The target is thiamine-phosphate synthase.

Target sequence: MLGRLYLVVTPRPGWSLEATLDRTERALAGGVEVVQLRAKDWEARPTLALGERMLALARRYGVPFFLNDRPDLAALLGADGVHLGQNDLTPEEARRFFAGMVGRSTHAPEQALRALEEGVDYLSVGPVWETPTKPGRPAAGLAYVRWAAENLGEKPWYAIGGIDLGNLDQVLEAGARRIVVVRAILDAPDPERAARALRERLYGVA

Starting minibinder sequence: MKTLKPIENPIILRNDDGEILAVIMEVEHDDEVDTSLVLVLYEGNKVEEYFELVTYKDGTTELYEAESFNEETLEATIEER

Structure prediction before any mutation:
Amino acid sequence: MLGRLYLVVTPRPGWSLEATLDRTERALAGGVEVVQLRAKDWEARPTLALGERMLALARRYGVPFFLNDRPDLAALLGADGVHLGQNDLTPEEARRFFAGMVGRSTHAPEQALRALEEGVDYLSVGPVWETPTKPGRPAAGLAYVRWAAENLGEKPWYAIGGIDLGNLDQVLEAGARRIVVVRAILDAPDPERAARALRERLYGVA
Amino acid sequence: MKTLKPIENPIILRNDDGEILAVIMEVEHDDEVDTSLVLVLYEGNKVEEYFELVTYKDGTTELYEAESFNEETLEATIEER
């Protein structure tokens, strides 16, 4: 079952493997419910090395672990899922050799409707705001979040892109109940407290 | 030594620049196996590692290192087991 607070871990320049794992563990202790490794442009071996450690860590907390973009490496790791962007392998192609969950990035209603047809386990809806994590991608805005809330039914979906405590209420007001965060937890002075605060807000909606 | 040949067209995984990241191909397998895949990992457009990922009919998987891989014939060799 996919929870409401989804962390994407993007290793930072200068972080050791241990520092990345420590911040991830602090986030898990704070109540993160899904973890993805996004090691953009890394070679396979370093990705596998960190991925093995992060998968083991996530499992100690009972949290599913996803790998970004690479269903081949997800299969080698035994990851719980893979997350696919619009230019990655399709879910049908990935399922030829990866049996775990499949998530899909979407940036517009037609992509979301296609993801429903592809039978993905979840989709992301965004970016709500532009973010340094994916520079150059125009914001889809809160309008796309509202569309998702009205049109995606029971399919799990996550609002993503620039979300933090300061703007979370706007995203919830637009109808999101599941979010993906990166910097709001990963770069927080205290990732455990940041995760806890976001989770409390997510589950405390009246 | 045992030679593994693809039984279907390979999947070629590429990055945004068109560089090959991996080749995944289903290969011949014994009756007790559900699927056997050769995964060929690339770095810098060169083959770096190649494995056989075997899924048995009971759902368990095992990973074996291959001894060689021929990019032109798409054939891999493994130690017999």

All structures and binding effects described here are computed, not measured.

## Variant 1: L41Y/L63W

The binder is modified through L41Y/L63W, and its predicted affinity holds about steady. On strand 4, binder L41 rests against target L73 and L76; tyrosine keeps both, reaches A44 and hydrogen-bonds to D72. On strand 6, W63 retains the leucine's contact with target L76 and adds a hydrogen bond to its backbone.

Elsewhere, binder E65 gains a salt bridge to target R45, but binder E48 nears the like-charged target E43, and binder N9 and I11 lose contact with target R96 and L89, respectively. Gains and losses may cancel. The starting design remains the incumbent, the best design so far.

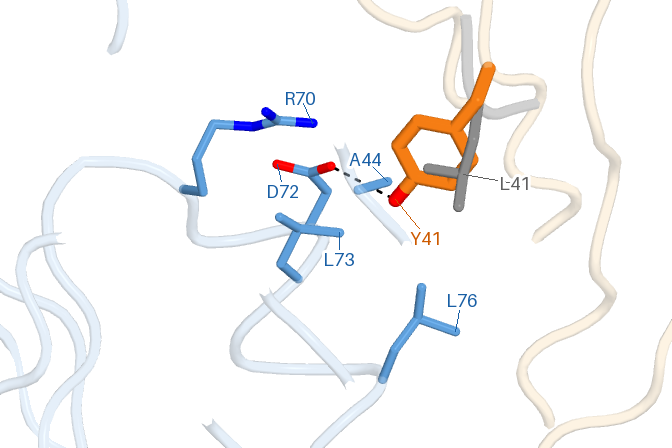
L41Y near target D72, L73 and L76, with the old side chain gray, the new one orange and target residues blue. Here and below, any dashes link polar atoms that lie close in one sampled model; the discussion ignores those that don't recur across predictions.

## Variant 2: N9W/L41Y

The prediction for N9W/L41Y is sharply affinity-reducing. In the incumbent, loop residue N9 makes a backbone hydrogen bond to target R96. The variant cannot be placed reliably on the target, so its contacts are unknown. Since L41Y is tolerated alongside L63W, suspicion falls on the bulky tryptophan in the loop, though neither substitution is tested alone.

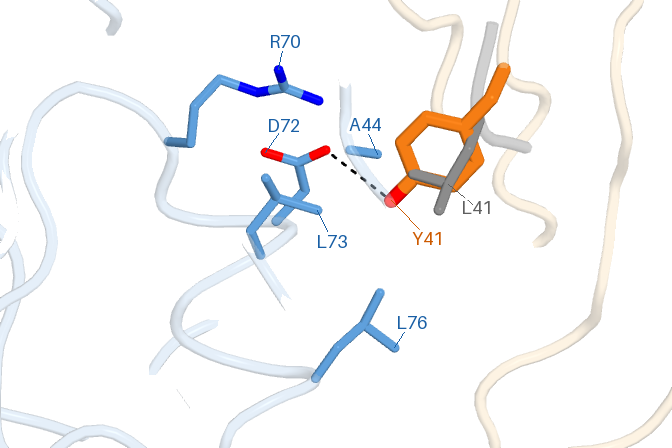
L41Y among target A44, R70, D72, L73 and L76.

## Variant 3: I11Y/L21Y

The I11Y/L21Y variant is predicted to bind the target far worse. Binder I11, on strand 2, nestles against target L89, R96 and F97, while L21, on strand 3, lies against target R70. No trustworthy binding arrangement emerges with the tyrosines. Their larger, polar-tipped rings may fit poorly where compact aliphatic groups sit.

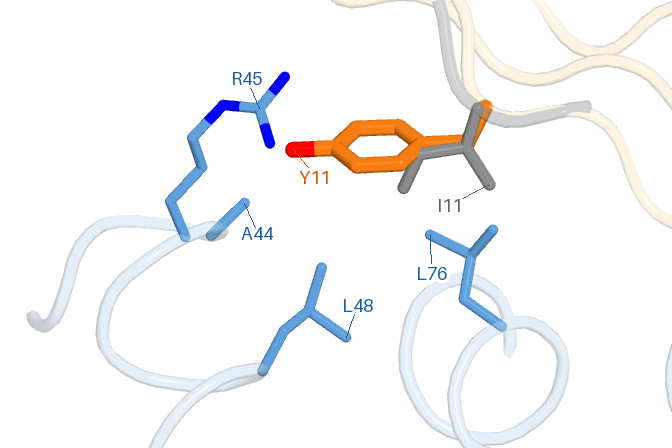
I11Y, with the old binder laid onto the new pose, beside target A44, R45, L48 and L76.

## Variant 4: D16Q/L63V

All told, the D16Q/L63V variant is expected to bind much more weakly. Binder loop residue D16 has no steady target partner, whereas L63 touches target L76. Valine may be too short to preserve that packing, or losing the aspartate may disturb the binder's own loop. The modelled complex is too uncertain to separate these possibilities.

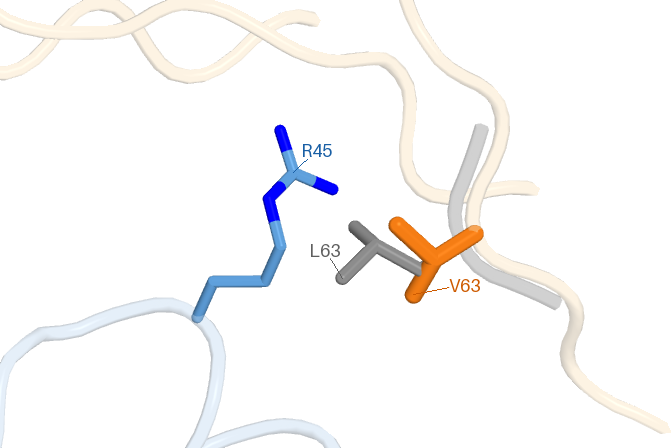
L63V and target R45, with the old binder superimposed on the new pose.

## Variant 5: I11W/E43N

I11W/E43N likely makes a looser binder than the incumbent, according to the prediction. Binder E43, on strand 4, lies against the target's own E43, so a neutral asparagine should ease charge repulsion. Any such relief may be outweighed by crowding where binder I11 meets target L89, R96 and F97, although the tryptophan's placement is unresolved.

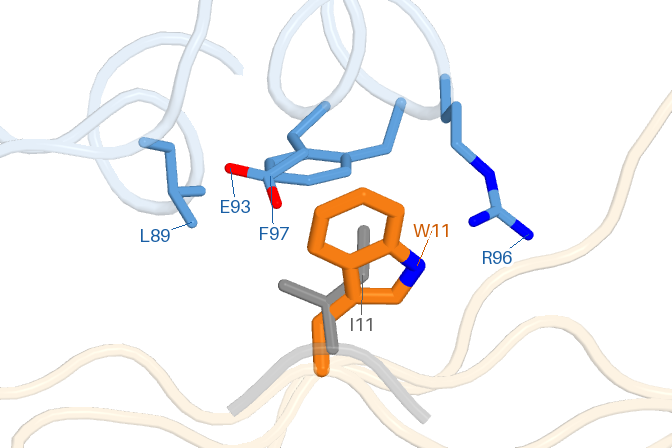
I11W beside target L89, E93, R96 and F97.

## Variant 6: L13Q/I24E

With L13Q/I24E, the binder's computed affinity falls steeply. Binder L13, on strand 2, contacts target R70 and L89, and I24, on strand 3, contacts target D72 and F97. The variant has no dependable pose, but chemistry suggests a reason for the loss: both substitutions put polar groups into hydrophobic packing, and glutamate would bring a negative charge close to target D72.

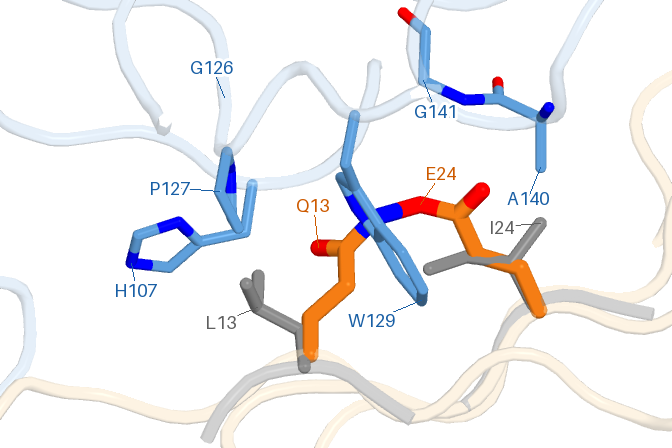
L13Q/I24E, with the old binder laid onto the new pose, near target H107, P127 and W129.

## Variant 7: I11S/D16E

I11S/D16E is computed to be strongly affinity-reducing. D16E preserves the charge of a binder loop residue with no lasting target contact. I11S removes most of the hydrocarbon that meets target L89, R96 and F97, making it the more plausible cause. That remains an inference, since the new contacts cannot be assigned and both variants that alter D16 fare badly.

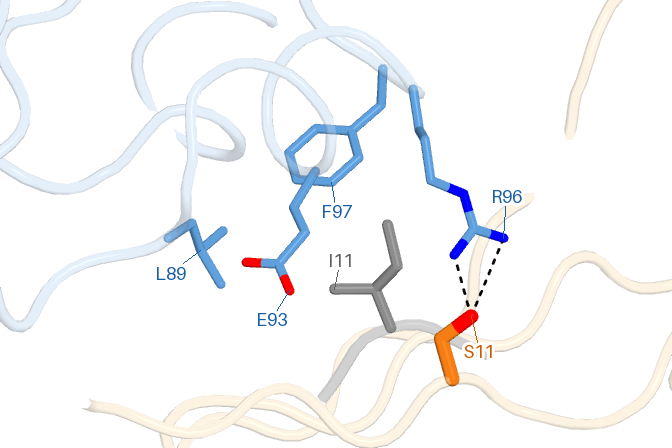
I11S with target L89, E93, R96 and F97.

## Variant 8: E8L/E43H

The E8L/E43H variant is modelled as binding the target worse. Binder E8, in a loop, forms a salt bridge with target R96 that leucine cannot make. Histidine removes the negative charge facing target E43, but perhaps does not repay that loss. Where the new side chains settle is unclear.

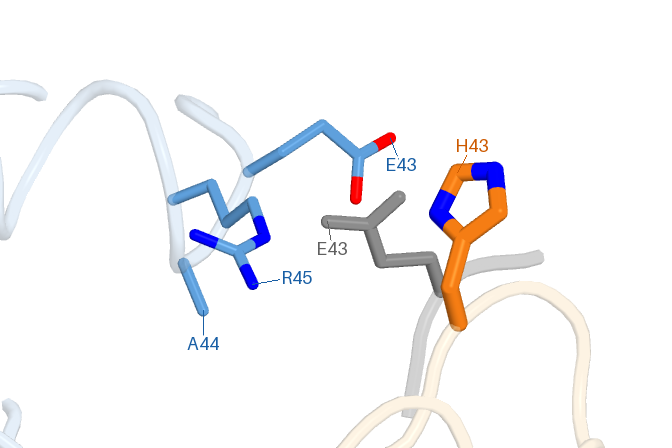
Binder E43H beside target E43, A44 and R45.

## Variant 9: I24S/E43R

Overall, the I24S/E43R variant is predicted to bind more weakly. Arginine could in principle pair with target E43, but there is no reliable structure to support such a bridge. Serine, meanwhile, offers little to replace the packing of binder I24 against target D72 and F97. As with I24E, a polar side chain may be unsuitable beside that aromatic ring.

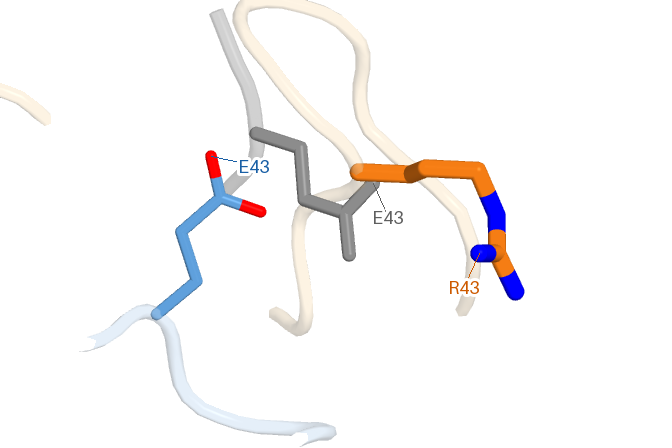
Binder E43R and target E43, with the old binder overlaid on the new pose.

## Variant 10: L41F/E43D

Relative to the incumbent, L41F/E43D is expected to give a looser binder. Phenylalanine puts a rigid ring where binder L41 meets target L73 and L76, and lacks the hydroxyl that tyrosine can offer target D72. Aspartate shortens binder residue 43 while preserving its negative charge. With the variant's geometry in doubt, either could be responsible, and the starting design is still the incumbent.

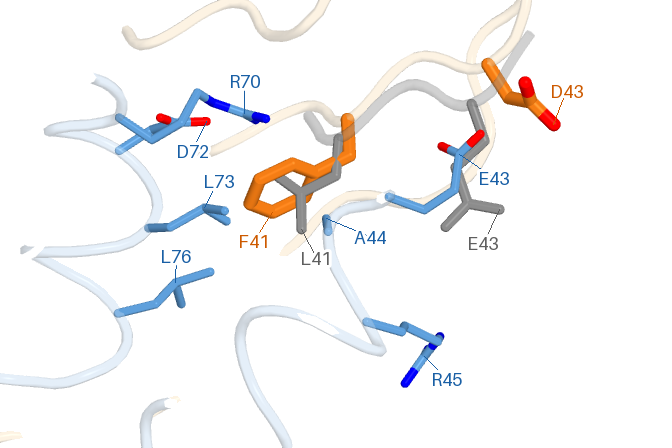
L41F/E43D among target E43, A44, D72, L73 and L76.

## Variant 11: N9D/A22S

The binder is altered through N9D/A22S, and its predicted affinity rises greatly. On strand 3, binder A22 simply rests against target D72. Serine keeps that contact and adds a hydrogen bond, giving the acidic residue a polar partner for very little extra volume.

Binder D9 preserves the backbone hydrogen bond that N9 makes to target R96, and its negative charge may also suit that arginine. The credit cannot be divided between the substitutions, and both carry forward in the new incumbent.

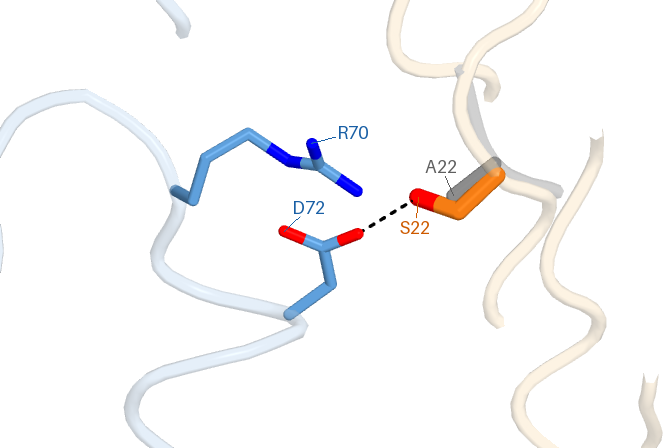
A22S beside target R70 and D72.

## Variant 12: I11K/L21D

The computed effect of I11K/L21D is severely affinity-reducing. In the incumbent, I11 contacts target L89, E93, R96 and F97, and L21 leans on target R70. Lysine might seem a partner for E93, and aspartate for R70, yet no credible complex results. Nonpolar packing probably matters more here than nominal charge matching, and lysine could also be repelled by target R96.

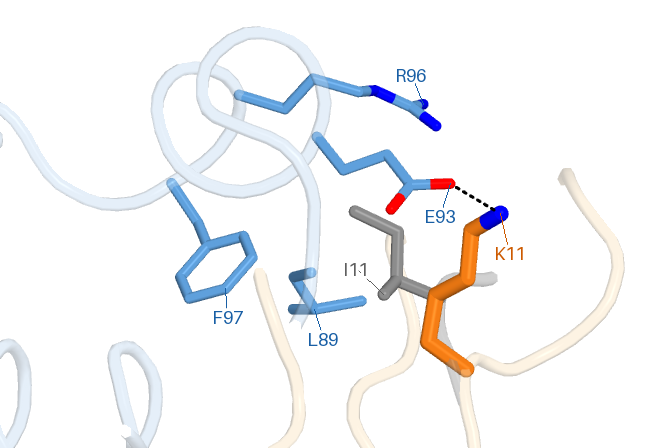
I11K near target L89, E93, R96 and F97.

## Variant 13: E48D/E49L

The E48D/E49L variant is predicted to bind the target slightly better. Both positions lie on strand 5. In the incumbent, E48 only grazes target R45, while E49 supplies both packing and a salt bridge. Afterwards the work is shared: D48 makes the salt bridge and L49 lies against the arginine.

Arginine has a charged tip on a hydrocarbon stem, so an acid with a hydrophobic neighbor may suit it a little better. This variant becomes the incumbent.

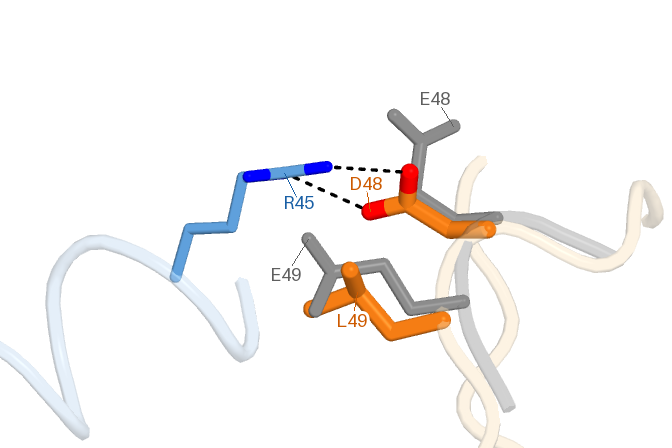
E48D/E49L around target R45.

## Variant 14: I24V/L39I

All told, the I24V/L39I variant is computed to bind more strongly. Binder V24 keeps the contact with target F97, and I39, on strand 4, keeps that with target L76. Neither touches target D72 as its predecessor does, and binder L13 also parts from target R70.

Lost contacts do not by themselves explain the gain. Drawing hydrocarbon away from the charged D72 may help, as may the preference of beta-branched isoleucine for strands. Both substitutions join the incumbent.

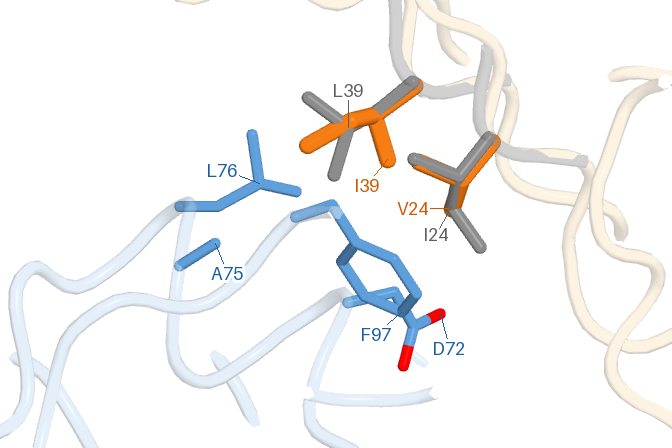
I24V/L39I with target D72, A75, L76 and F97.

## Variant 15: L41Y/L53W

L41Y/L53W is predicted to make a far looser binder than the incumbent. Binder L41 now contacts target A44, L73 and L76, while L53, on strand 5, sits against target A75. The variant yields no convincing pose. Tryptophan may be too large for the close approach to that helical alanine, though L41Y, tolerated only in combination with L63W, may contribute.

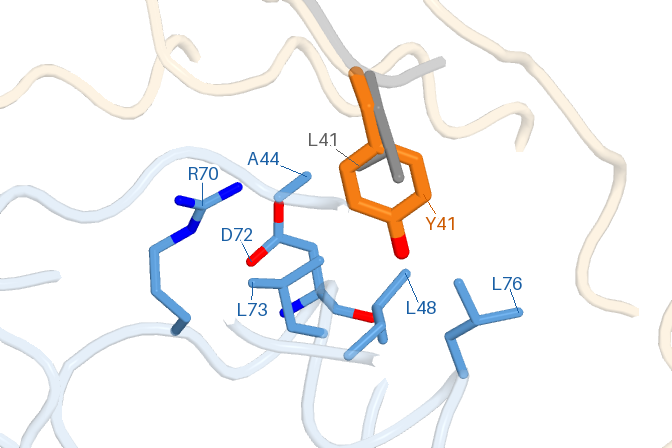
L41Y among target A44, L48, D72, L73 and L76.

## What the target wants

The best design overall is variant 14, which carries N9D/A22S/I24V/L39I/E48D/E49L. It has a confidently modelled interface and is predicted to bind far better than the start.

Final sequence: MKTLKPIEDPIILRNDDGEILSVVMEVEHDDEVDTSLVIVLYEGNKVDLYFELVTYKDGTTELYEAESFNEETLEATIEER

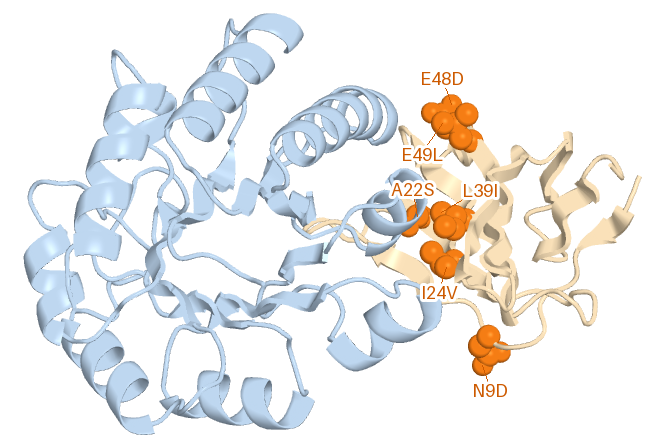
The whole final complex, with the target pale blue, the binder pale orange and side chains that differ from the start as orange spheres.

The predictions favor a sheet that presents mostly compact hydrophobic side chains. Binder I11, L13, V24 and L37 cover the target patch around L89 and F97. Binder I39, L41, F51 and L63 gather around target L76, with binder L53 on target A75 and binder L21 on target R70.

Around this packing, they favor well-placed polar partners: a small hydrogen-bond donor at binder position 22 for target D72, acidic residues at positions 8 and 9 near target R96, and an acid at 48 with a leucine at 49 for target R45.

The predictions disfavor variants with aromatic, small polar or charged residues at binder position 11, polar residues at 13 or 24, tyrosine or aspartate at 21, tryptophan at 9 or 53, or valine at 63. No variant gains with a ring at 41 or a replacement for binder E43, despite the latter's like-charged neighbor. Because every substitution is tested with a partner, these preferences are firmer for the pairs than for any single residue.